The binder, a nanobody (VHH), covered a patch of β-strands and neighboring loops on demethylmenaquinone methyltransferase from Listeria monocytogenes serotype 4a. This surface mixes nonpolar side chains with charged and polar groups. All structures and binding outcomes here were predicted by computer, and none was measured.

Target sequence: MTETKEEKVHKVFEKISPSYDRMNSVISFKLHVKWRKETMKLMRVQKGTNVLDVCCGTADWSIMMAEEIGPEGHVTGLDFSENMLKVGREKVTEADLHNVELIHGNAMELPFPDNSFDYVTIGFGLRNVPDYMQVLREMYRVLKPGGQLACIDTSQPNIPGWKQVFNAYFRYVMPVFGKFFAKSYKEYSWLQESTREFPGMARLAEMFQEAGFSYVRYISHSGGASATHFGFKKKEQ

Starting binder: QVQLVESGGGLVQPGRSLRLSCAASGYDLSKSYSAWYRQAPGKQRELVASIWSSGRTMYADSVKGRFTISRDNGKNTVYLQMNSLKPEDTAVYYCNVDALSYWGQGTQVTVSS

This is the structural model for those sequences.
Amino acid sequence: MTETKEEKVHKVFEKISPSYDRMNSVISFKLHVKWRKETMKLMRVQKGTNVLDVCCGTADWSIMMAEEIGPEGHVTGLDFSENMLKVGREKVTEADLHNVELIHGNAMELPFPDNSFDYVTIGFGLRNVPDYMQVLREMYRVLKPGGQLACIDTSQPNIPGWKQVFNAYFRYVMPVFGKFFAKSYKEYSWLQESTREFPGMARLAEMFQEAGFSYVRYISHSGGASATHFGFKKKEQ
Amino acid sequence: QVQLVESGGGLVQPGRSLRLSCAASGYDLSKSYSAWYRQAPGKQRELVASIWSSGRTMYADSVKGRFTISRDNGKNTVYLQMNSLKPEDTAVYYCNVDALSYWGQGTQVTVSS
């Protein structure tokens, strides 16, 4: 019996969702916030716009986007994990935000019309989807002409020596730390393994182009620990 | 046990109106994302209109300005008001609730002379 990547990903995130958010806060909170803020600045996020946050998890980026676009804008967060969304809804309520709505949905079949959103974001979620190209095509479909996708995910370091440090962190530190704070050492080790299978920066940029995005570019963060890819849905002329 | 019952379909002439209803039991529509989809013979199912728990709405370009989705929380029912109907609107219309979760059995709409 072979478990699909979607089924395995679902099981892992359902088991660790409260611990996962706490672990991010302990290990990488400042880096996550920094990378998302840098990405939003480079996107030139505008007030009053309509945003879709795909694989929103516990809604960290959804909340940041909602604050940036202001009350005249709207953020929709979508995730496959009900446990993550339950936590995210609590965080939205605690932040007193009324322009965020979290939806239980599948990134492989986004439940929105064509040309619906000004911005689409996906933060650390693309590496976990069953079919990267299908999700990229769906995000392209729901973007308005002139709209922008930003995708943050882990990447291979490209600074001398940093690749060795980065790989050592994922190989030896992350699983041990997860074991210390959580019962599910196997789930944290799987997350490390999934990250190593993810396409590199140049290949992901090619995949963006294959999905139809224009003006594809990417930047690395923190010496290549993560990268952001940007793509536009070209306006028709 | 969640049940979605669509009604209001039928045969109508071009230019006329219909109102579809989707009554839910066992699920609170006021707290859900609801949508209407349609599927014409030989075509893929397409999203027509959606309504968020907040009351925000979105429409496919092909129906914008002609169709209106709404929700009556007191009756736990989602509606699709379809005005200025065209032959290309002929399809089976499906109610969908909570995106991944619940579908109705469909109601036929036929727009013909």
């Amino acid at each position: 019996m072979t478990e699909t990547k979607e089924e395995k990903v679902h099981k892992v995130f359902e088991k660790i969702s409260p611990s996962y958010d706490r672990m991010n806060s302990v290990i990488s909170f400042k880096l996550h916030v920094k990378w998302r803020k840098e990405t939003m600045k480079l996107m030139r996020v505008q007030k009053g716009t309509n945003v879709l946050d795909v694989c929103c998890g516990t809604a960290d980026w959804s909340i940041m986007m909602a604050e940036e676009i202001g009350p005249e804008g709207h953020v929709t967060g979508l995730d496959f994990s009900e446990n993550m969304l339950k936590v995210g809804r609590e965080k939205v309520t605690e932040a007193d935000l009324h322009n965020v709505e979290l939806i239980h949905g599948n990134a492989m079949e986004l439940p929105f019309p064509d040309n619906s959103f000004d911005y689409v974001t996906i933060g650390f979620g693309l590496r976990n989807v069953p079919d990267y190209m299908q999700v990229l095509r769906e995000m392209y479909r729901v973007l308005k002409p002139g709209g922008q996708l930003a995708c943050i995910d882990t990447s291979q370091p490209n600074i001398p020596g940093w690749k060795q440090v980065f790989n050592a962190y994922f190989r030896y530190v992350m699983p041990v730390f997860g074991k210390f704070f959580a019962k599910s050492y196997k789930e944290y080790s799987w997350l490390q393994e999934s990250t190593r299978e993810f396409p590199g920066m140049a290949r992901l940029a090619e995949m963006f182009q294959e999905a139809g995005f224009s003006y594809v570019r990417y930047i690395s963060h923190s010496g290549g620990a993560s990268a952001t890819h940007f793509g536009f849905k070209k306006k028709e002329q | 046990q969640v049940q979605l019952v669509e009604s209001g379909g039928g045969l109508v002439q071009p230019g006329r109106s219909l109102r579809l209803s989707c009554a839910a039991s066992g699920y609170d529509l006021s707290k859900s994302y609801s949508a209407w989809y349609r599927q014409a013979p030989g075509k893929q199912r397409e999203l027509v209109a959606s309504i968020w728990s907040s009351g925000r709405t979105m429409y496919a370009d092909s129906v914008k300005g002609r169709f209106t989705i709404s929700r009556d929380n007191g009756k736990n029912t989602v509606y699709l008001q379809m005005n200025s109907l065209k032959p290309e609107d002929t399809a089976v219309y499906y109610c969908n609730v909570d995106a991944l979760s619940y579908w109705g059995q469909g109601t036929q709409v036929t727009v013909s002379s």

Residues are numbered sequentially along each chain, without an antibody numbering scheme. At the start, the binder's CDR1 and CDR2 loops lay across target Glu101, Ile103 and the loop from Pro111 to Phe117, while CDR3 reached target Phe80 and His104. Each mutant was compared with its parent, the best design up to that point.

## Tyr33→Leu

Tyr33→Leu in CDR1 gave a poorer predicted binder. Tyrosine had rested against target Ile103, Pro111 and Phe112 and hydrogen-bonded to the Pro111 backbone. Leucine kept only Ile103, probably because it is shorter and has no hydroxyl to offer the loop.

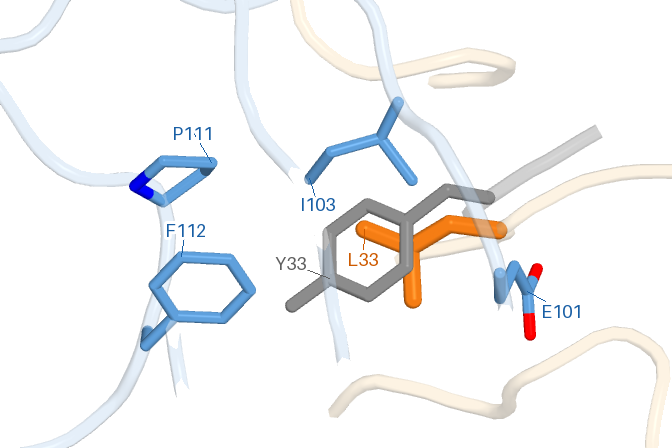
Tyr33→Leu, with the old side chain in gray, the new one in orange, and target Glu101, Ile103, Pro111 and Phe112 in blue. Throughout, dashed lines are the polar contacts of just the one model drawn; the discussion ignores those that don't recur across predictions.

## Ser53→His

In CDR2, Ser53→His left predicted binding about the same. Serine's side-chain hydrogen bond to target Glu101 disappeared, but the bond from its backbone survived. New links from binder Arg45 to target Glu109, and from the binder's Ser54 backbone to Glu101, may have offset the loss.

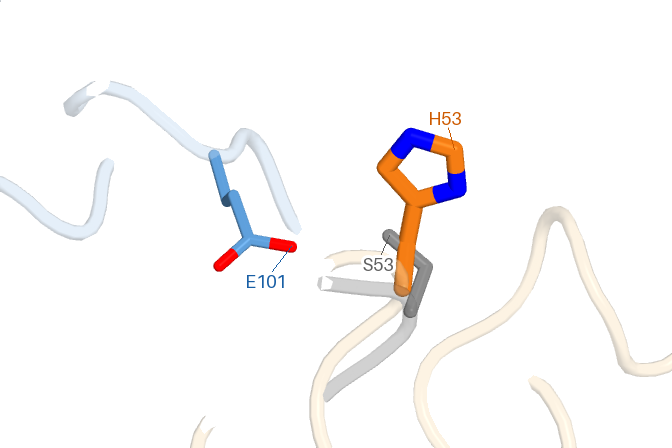
Ser53→His beside target Glu101.

## Ser53→Tyr and Met58→Glu

The CDR2 pair Ser53→Tyr and Met58→Glu was computed to be strongly unfavorable. The mutant could not be placed reliably on the target. Methionine had lain against target Pro113, Ser116 and Phe117, a largely nonpolar spot that might not suit a carboxylate, but either replacement could have been responsible.

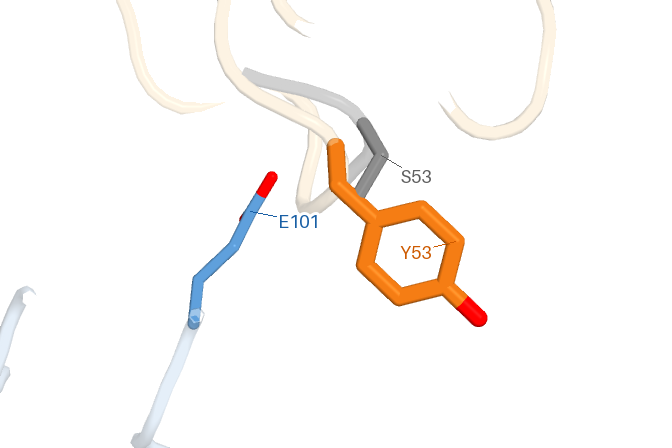
Ser53→Tyr near target Glu101, with the mutant overlaid on the parent's pose.

## Tyr59→Val

Tyr59→Val, at the end of CDR2, produced a better predicted binder and was carried forward. Both side chains only grazed target Pro113, so the effect was probably indirect. Binder Asp98 gained a salt bridge to target Arg89 and a hydrogen bond to the His104 backbone, and the backbone of binder Tyr33 bonded to target Glu101. These polar links apparently outweighed some lost packing by binder Tyr33, Trp52 and Met58.

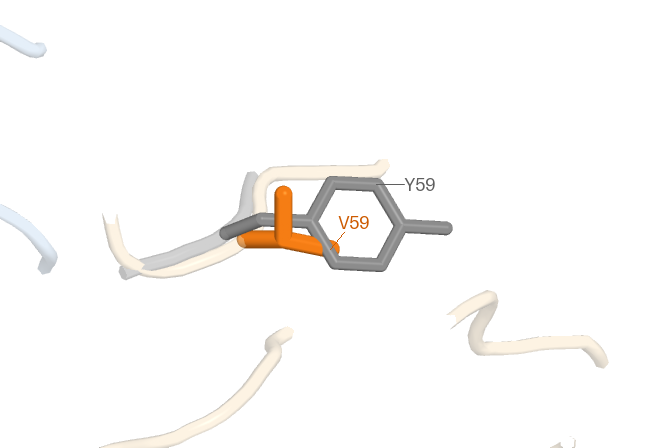
Tyr59→Val, with the parent overlaid on the new pose and no target residue close enough to draw.

## Ala99→Ser

The CDR3 replacement Ala99→Ser was computed to be unfavorable. Alanine had touched target Pro111, whereas serine hydrogen-bonded to the target's His104 backbone. Binder Asp98 and Leu100 lost their own bonds to that backbone, and the salt bridge to target Arg89 broke. The hydroxyl may have competed with an existing network.

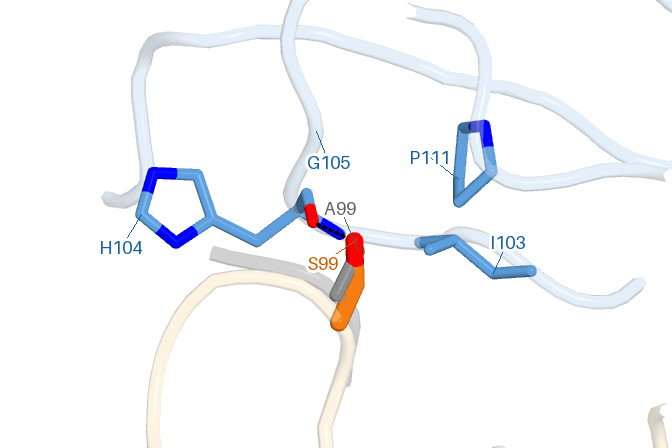
Ala99→Ser among target Ile103, His104, Gly105 and Pro111.

## Ser32→Arg and Leu100→Phe

Combining Ser32→Arg in CDR1 with Leu100→Phe in CDR3 made a poorer predicted binder. Serine had hardly met the target, while arginine put a positive charge near target Arg89. Phenylalanine still touched target Phe80 and His104, but lacked leucine's contacts with Gly105 and Asn106 and its backbone bond to His104. Repulsion and a poorly fitting ring were both plausible causes.

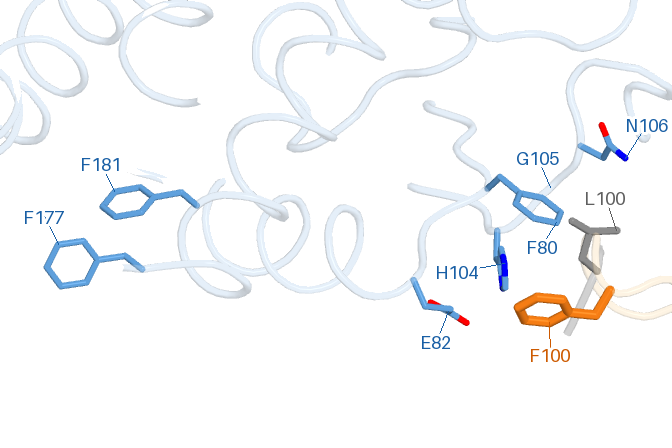
Leu100→Phe with target residues including Phe80, His104, Gly105 and Asn106.

## Ser53→Arg and Met58→Ser

Together, Ser53→Arg and Met58→Ser were computed to be neutral, and the parent was retained. Arginine traded serine's side-chain bond to target Glu101 for packing against that residue and a bond to the Val100 backbone. The smaller Ser58 kept target Pro113 but lost Ser116, and binder Trp52 lost its hydrogen bond to target Thr76. Gains and losses may have cancelled.

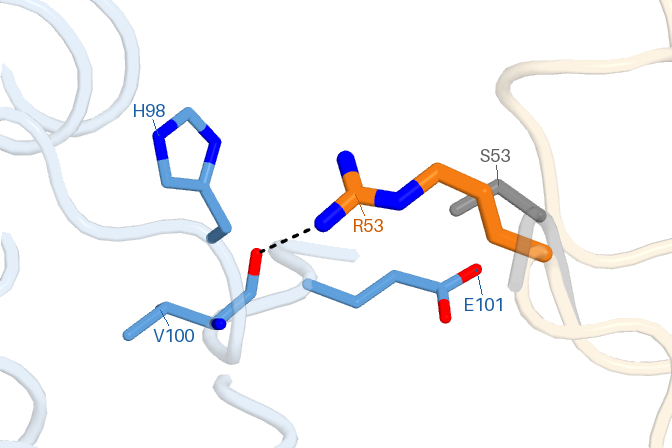
Ser53→Arg beside target His98, Val100 and Glu101.

## Ser32→Ala and Ser53→Lys

The mutant with Ser32→Ala and Ser53→Lys was a better predicted binder and became the parent. Alanine, like serine, only brushed target Glu101. Lysine kept the backbone bond to Glu101 and lay against it in place of serine's side-chain bond. A long, positive side chain plausibly suits this acidic neighbor, although neither replacement was tested alone.

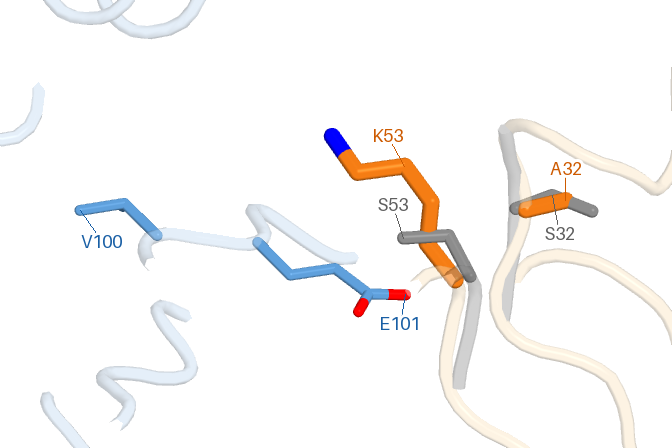
Ser53→Lys and Ser32→Ala with target Val100 and Glu101.

## Val59→Tyr

Restoring tyrosine with Val59→Tyr was computed to be unfavorable. The position still scarcely reached target Pro113, but binder Tyr33 lost the backbone bond to target Glu101 that had appeared with valine. This supported the idea that position 59 influenced how the rest of the binder sat.

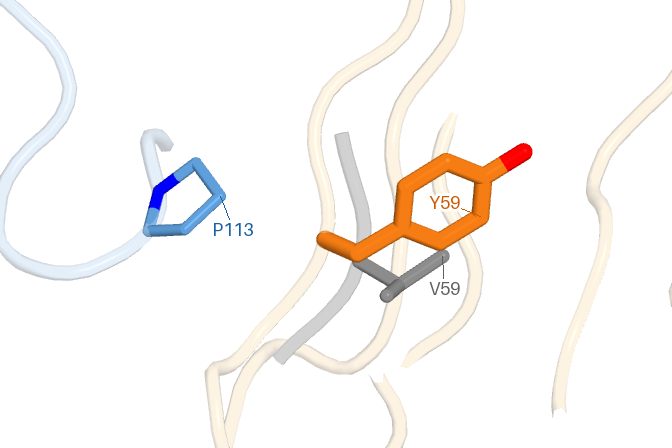
Val59→Tyr near target Pro113.

## Tyr33→Trp and Leu100→Gly

A far poorer predicted binder resulted from Tyr33→Trp with Leu100→Gly. The binder shifted, and of tyrosine's target partners tryptophan retained only Pro111. Glycine, flexible and without a side chain, made no lasting contact where leucine had covered target Phe80 and His104 to Asn106. Two parts of the interface were thus disturbed at once.

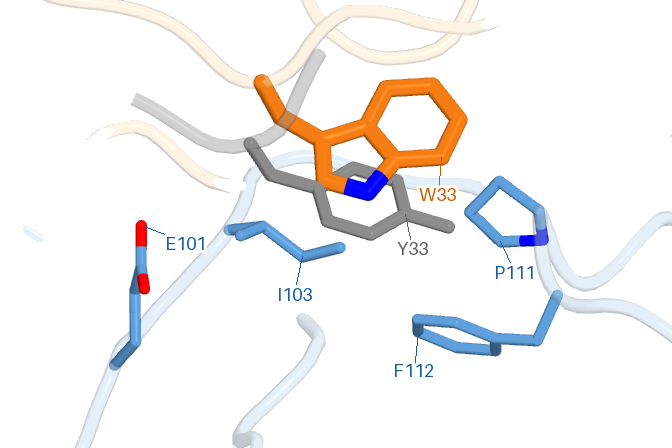
Tyr33→Trp with target Glu101, Ile103, Pro111 and Phe112.

## Tyr33→Arg and Ser50→Asp

Tyr33→Arg with the CDR2 replacement Ser50→Asp was computed to be highly unfavorable. No dependable binding arrangement emerged. In the parent, tyrosine had leaned on target Ile103 and Phe112, and serine had skirted Pro111 and Pro113. Burying charged groups against this nonpolar patch would probably be costly.

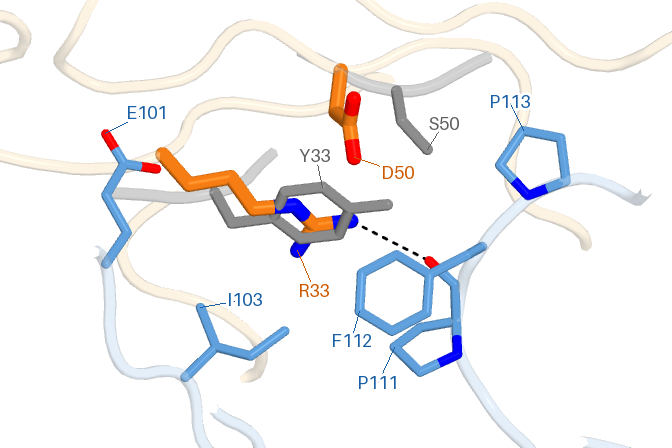
Tyr33→Arg and Ser50→Asp with target Glu101, Ile103 and Pro111 to Pro113.

## Lys53→Leu and Val59→Ile

With Lys53→Leu and Val59→Ile, the mutant was a much poorer predicted binder. Leucine lost lysine's hold on target Glu101, while isoleucine stayed at the fringe near Pro113. The binder moved, and its Tyr33 lost the hydrogen bonds to target Glu101 and Pro111 and the contact with Phe112. Losing the positive charge may have mattered, but position 59 had already shown effects at a distance.

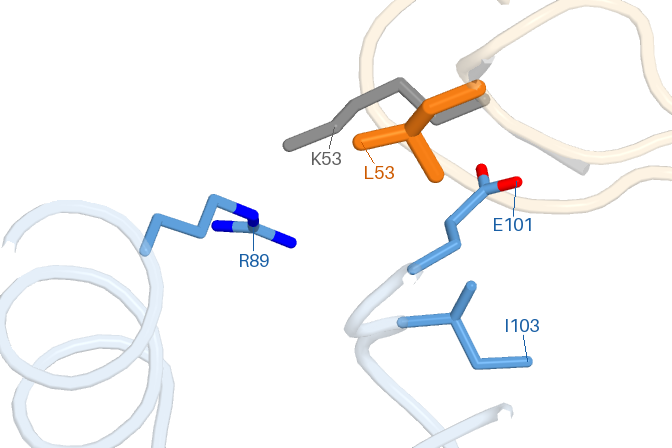
Lys53→Leu near target Arg89, Glu101 and Ile103, with the parent overlaid on the new pose.

## Ser54→Phe and Met58→Ala

The CDR2 replacements Ser54→Phe and Met58→Ala were computed to be favorable, and both were kept. Serine had made little contact in the parent, whereas the phenyl ring spread across target His74, Asn99, Val100 and Glu101. Alanine touched target Pro113 where methionine had touched Ser116. The surface newly covered by the ring was a likely contributor, though its effect was not separated from alanine's.

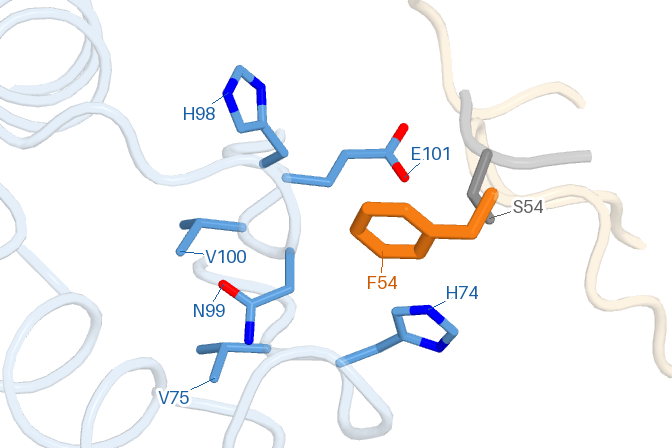
Ser54→Phe with target residues including His74, Asn99, Val100 and Glu101.

## Leu100→Met

Leu100→Met made little difference to predicted binding, so leucine stayed. Methionine reproduced the packing against target Phe80, His104, Gly105 and Asn106, along with the backbone bond to His104. A flexible nonpolar chain of similar size seemed to serve equally well.

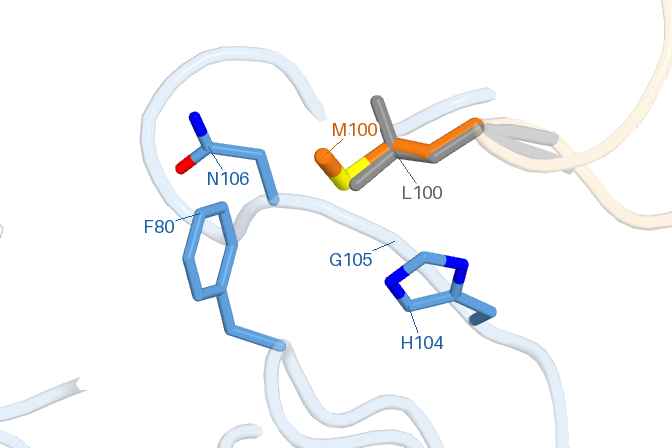
Leu100→Met with target Phe80, His104, Gly105 and Asn106.

## Ala32→Val and Ser101→Leu

Pairing Ala32→Val with the CDR3 replacement Ser101→Leu gave a far poorer predicted binder. Position 32 remained marginal, but leucine could not form serine's hydrogen bond to target His104. Binder Asp98 also lost its salt bridge to target Arg89, and binder Lys53 and Arg56 lost bonds to the target backbone. Added bulk at either position may have unsettled the loops.

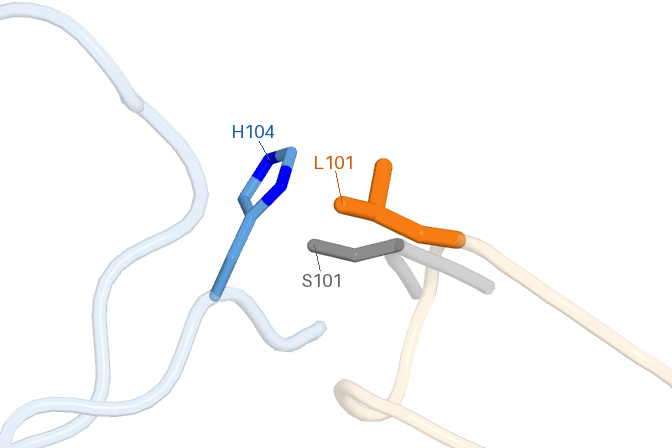
Ser101→Leu beside target His104.

## Ser50→Leu and Asp98→Tyr

Ser50→Leu and Asp98→Tyr were jointly computed to be unfavorable. Leucine added target Phe112 to serine's contact with Pro113, while binder Tyr33 stopped packing against target Pro111. In CDR3, the new tyrosine met target Ile103 but gave up aspartate's links to Arg89 and the His104 backbone. The extra nonpolar contact apparently did not repay these losses.

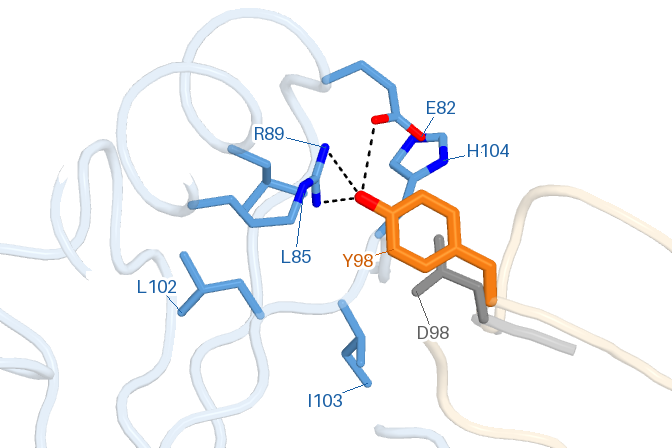
Asp98→Tyr with target residues including Arg89, Ile103 and His104.

## Tyr33→Trp

On its own, Tyr33→Trp yielded a poorer predicted binder. Tryptophan kept the backbone bond to target Glu101 and the packing against Ile103 and Pro111. It lost target Phe112 and the hydrogen bond to the Pro111 backbone, suggesting that a larger ring could not substitute for tyrosine's shape and hydroxyl.

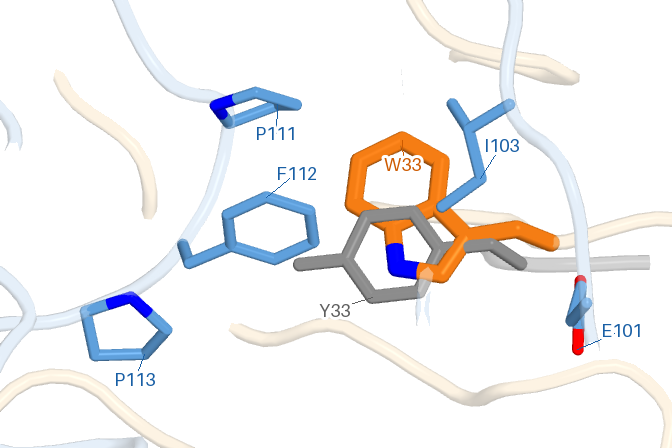
Tyr33→Trp with target Glu101, Ile103 and Pro111 to Pro113.

## The final design

The best design carried Ser32→Ala, Ser53→Lys, Ser54→Phe, Met58→Ala and Tyr59→Val. It was a far better predicted binder than the start, with a confidently modelled interface.

Final sequence: QVQLVESGGGLVQPGRSLRLSCAASGYDLSKAYSAWYRQAPGKQRELVASIWKFGRTAVADSVKGRFTISRDNGKNTVYLQMNSLKPEDTAVYYCNVDALSYWGQGTQVTVSS

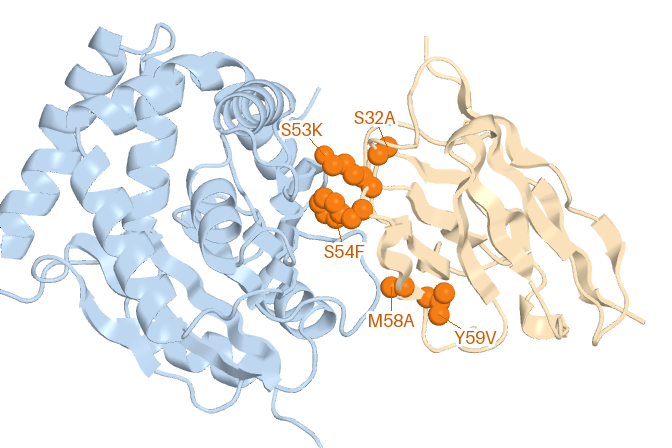
The final complex, with the target in pale blue, the binder in pale orange and side chains that differ from the start as orange spheres.

## What the target wants

The predictions favored tyrosine at binder position 33, with its ring against target Ile103, Pro111 and Phe112 and a hydrogen bond to the loop backbone. In CDR3, they favored Asp98 facing target Arg89, alanine at 99, leucine or methionine at 100 against target Phe80, and Ser101 bonded to target His104.

In CDR2, the preferred designs placed Lys53 along target Glu101 and Phe54 over target His74, accompanied by alanines at binder positions 32 and 58. Valine was preferred to tyrosine at 59 despite making almost no contact. The support for Lys53, Phe54, Asp98 and Ser101 came from paired replacements and was therefore less direct.

The predictions argued against replacing binder Tyr33 or disturbing the hydrogen bonds around target His104. More tentatively, they disfavored positive charge near target Arg89 and charged side chains against the nonpolar residues of the target's Pro111 to Phe117 loop.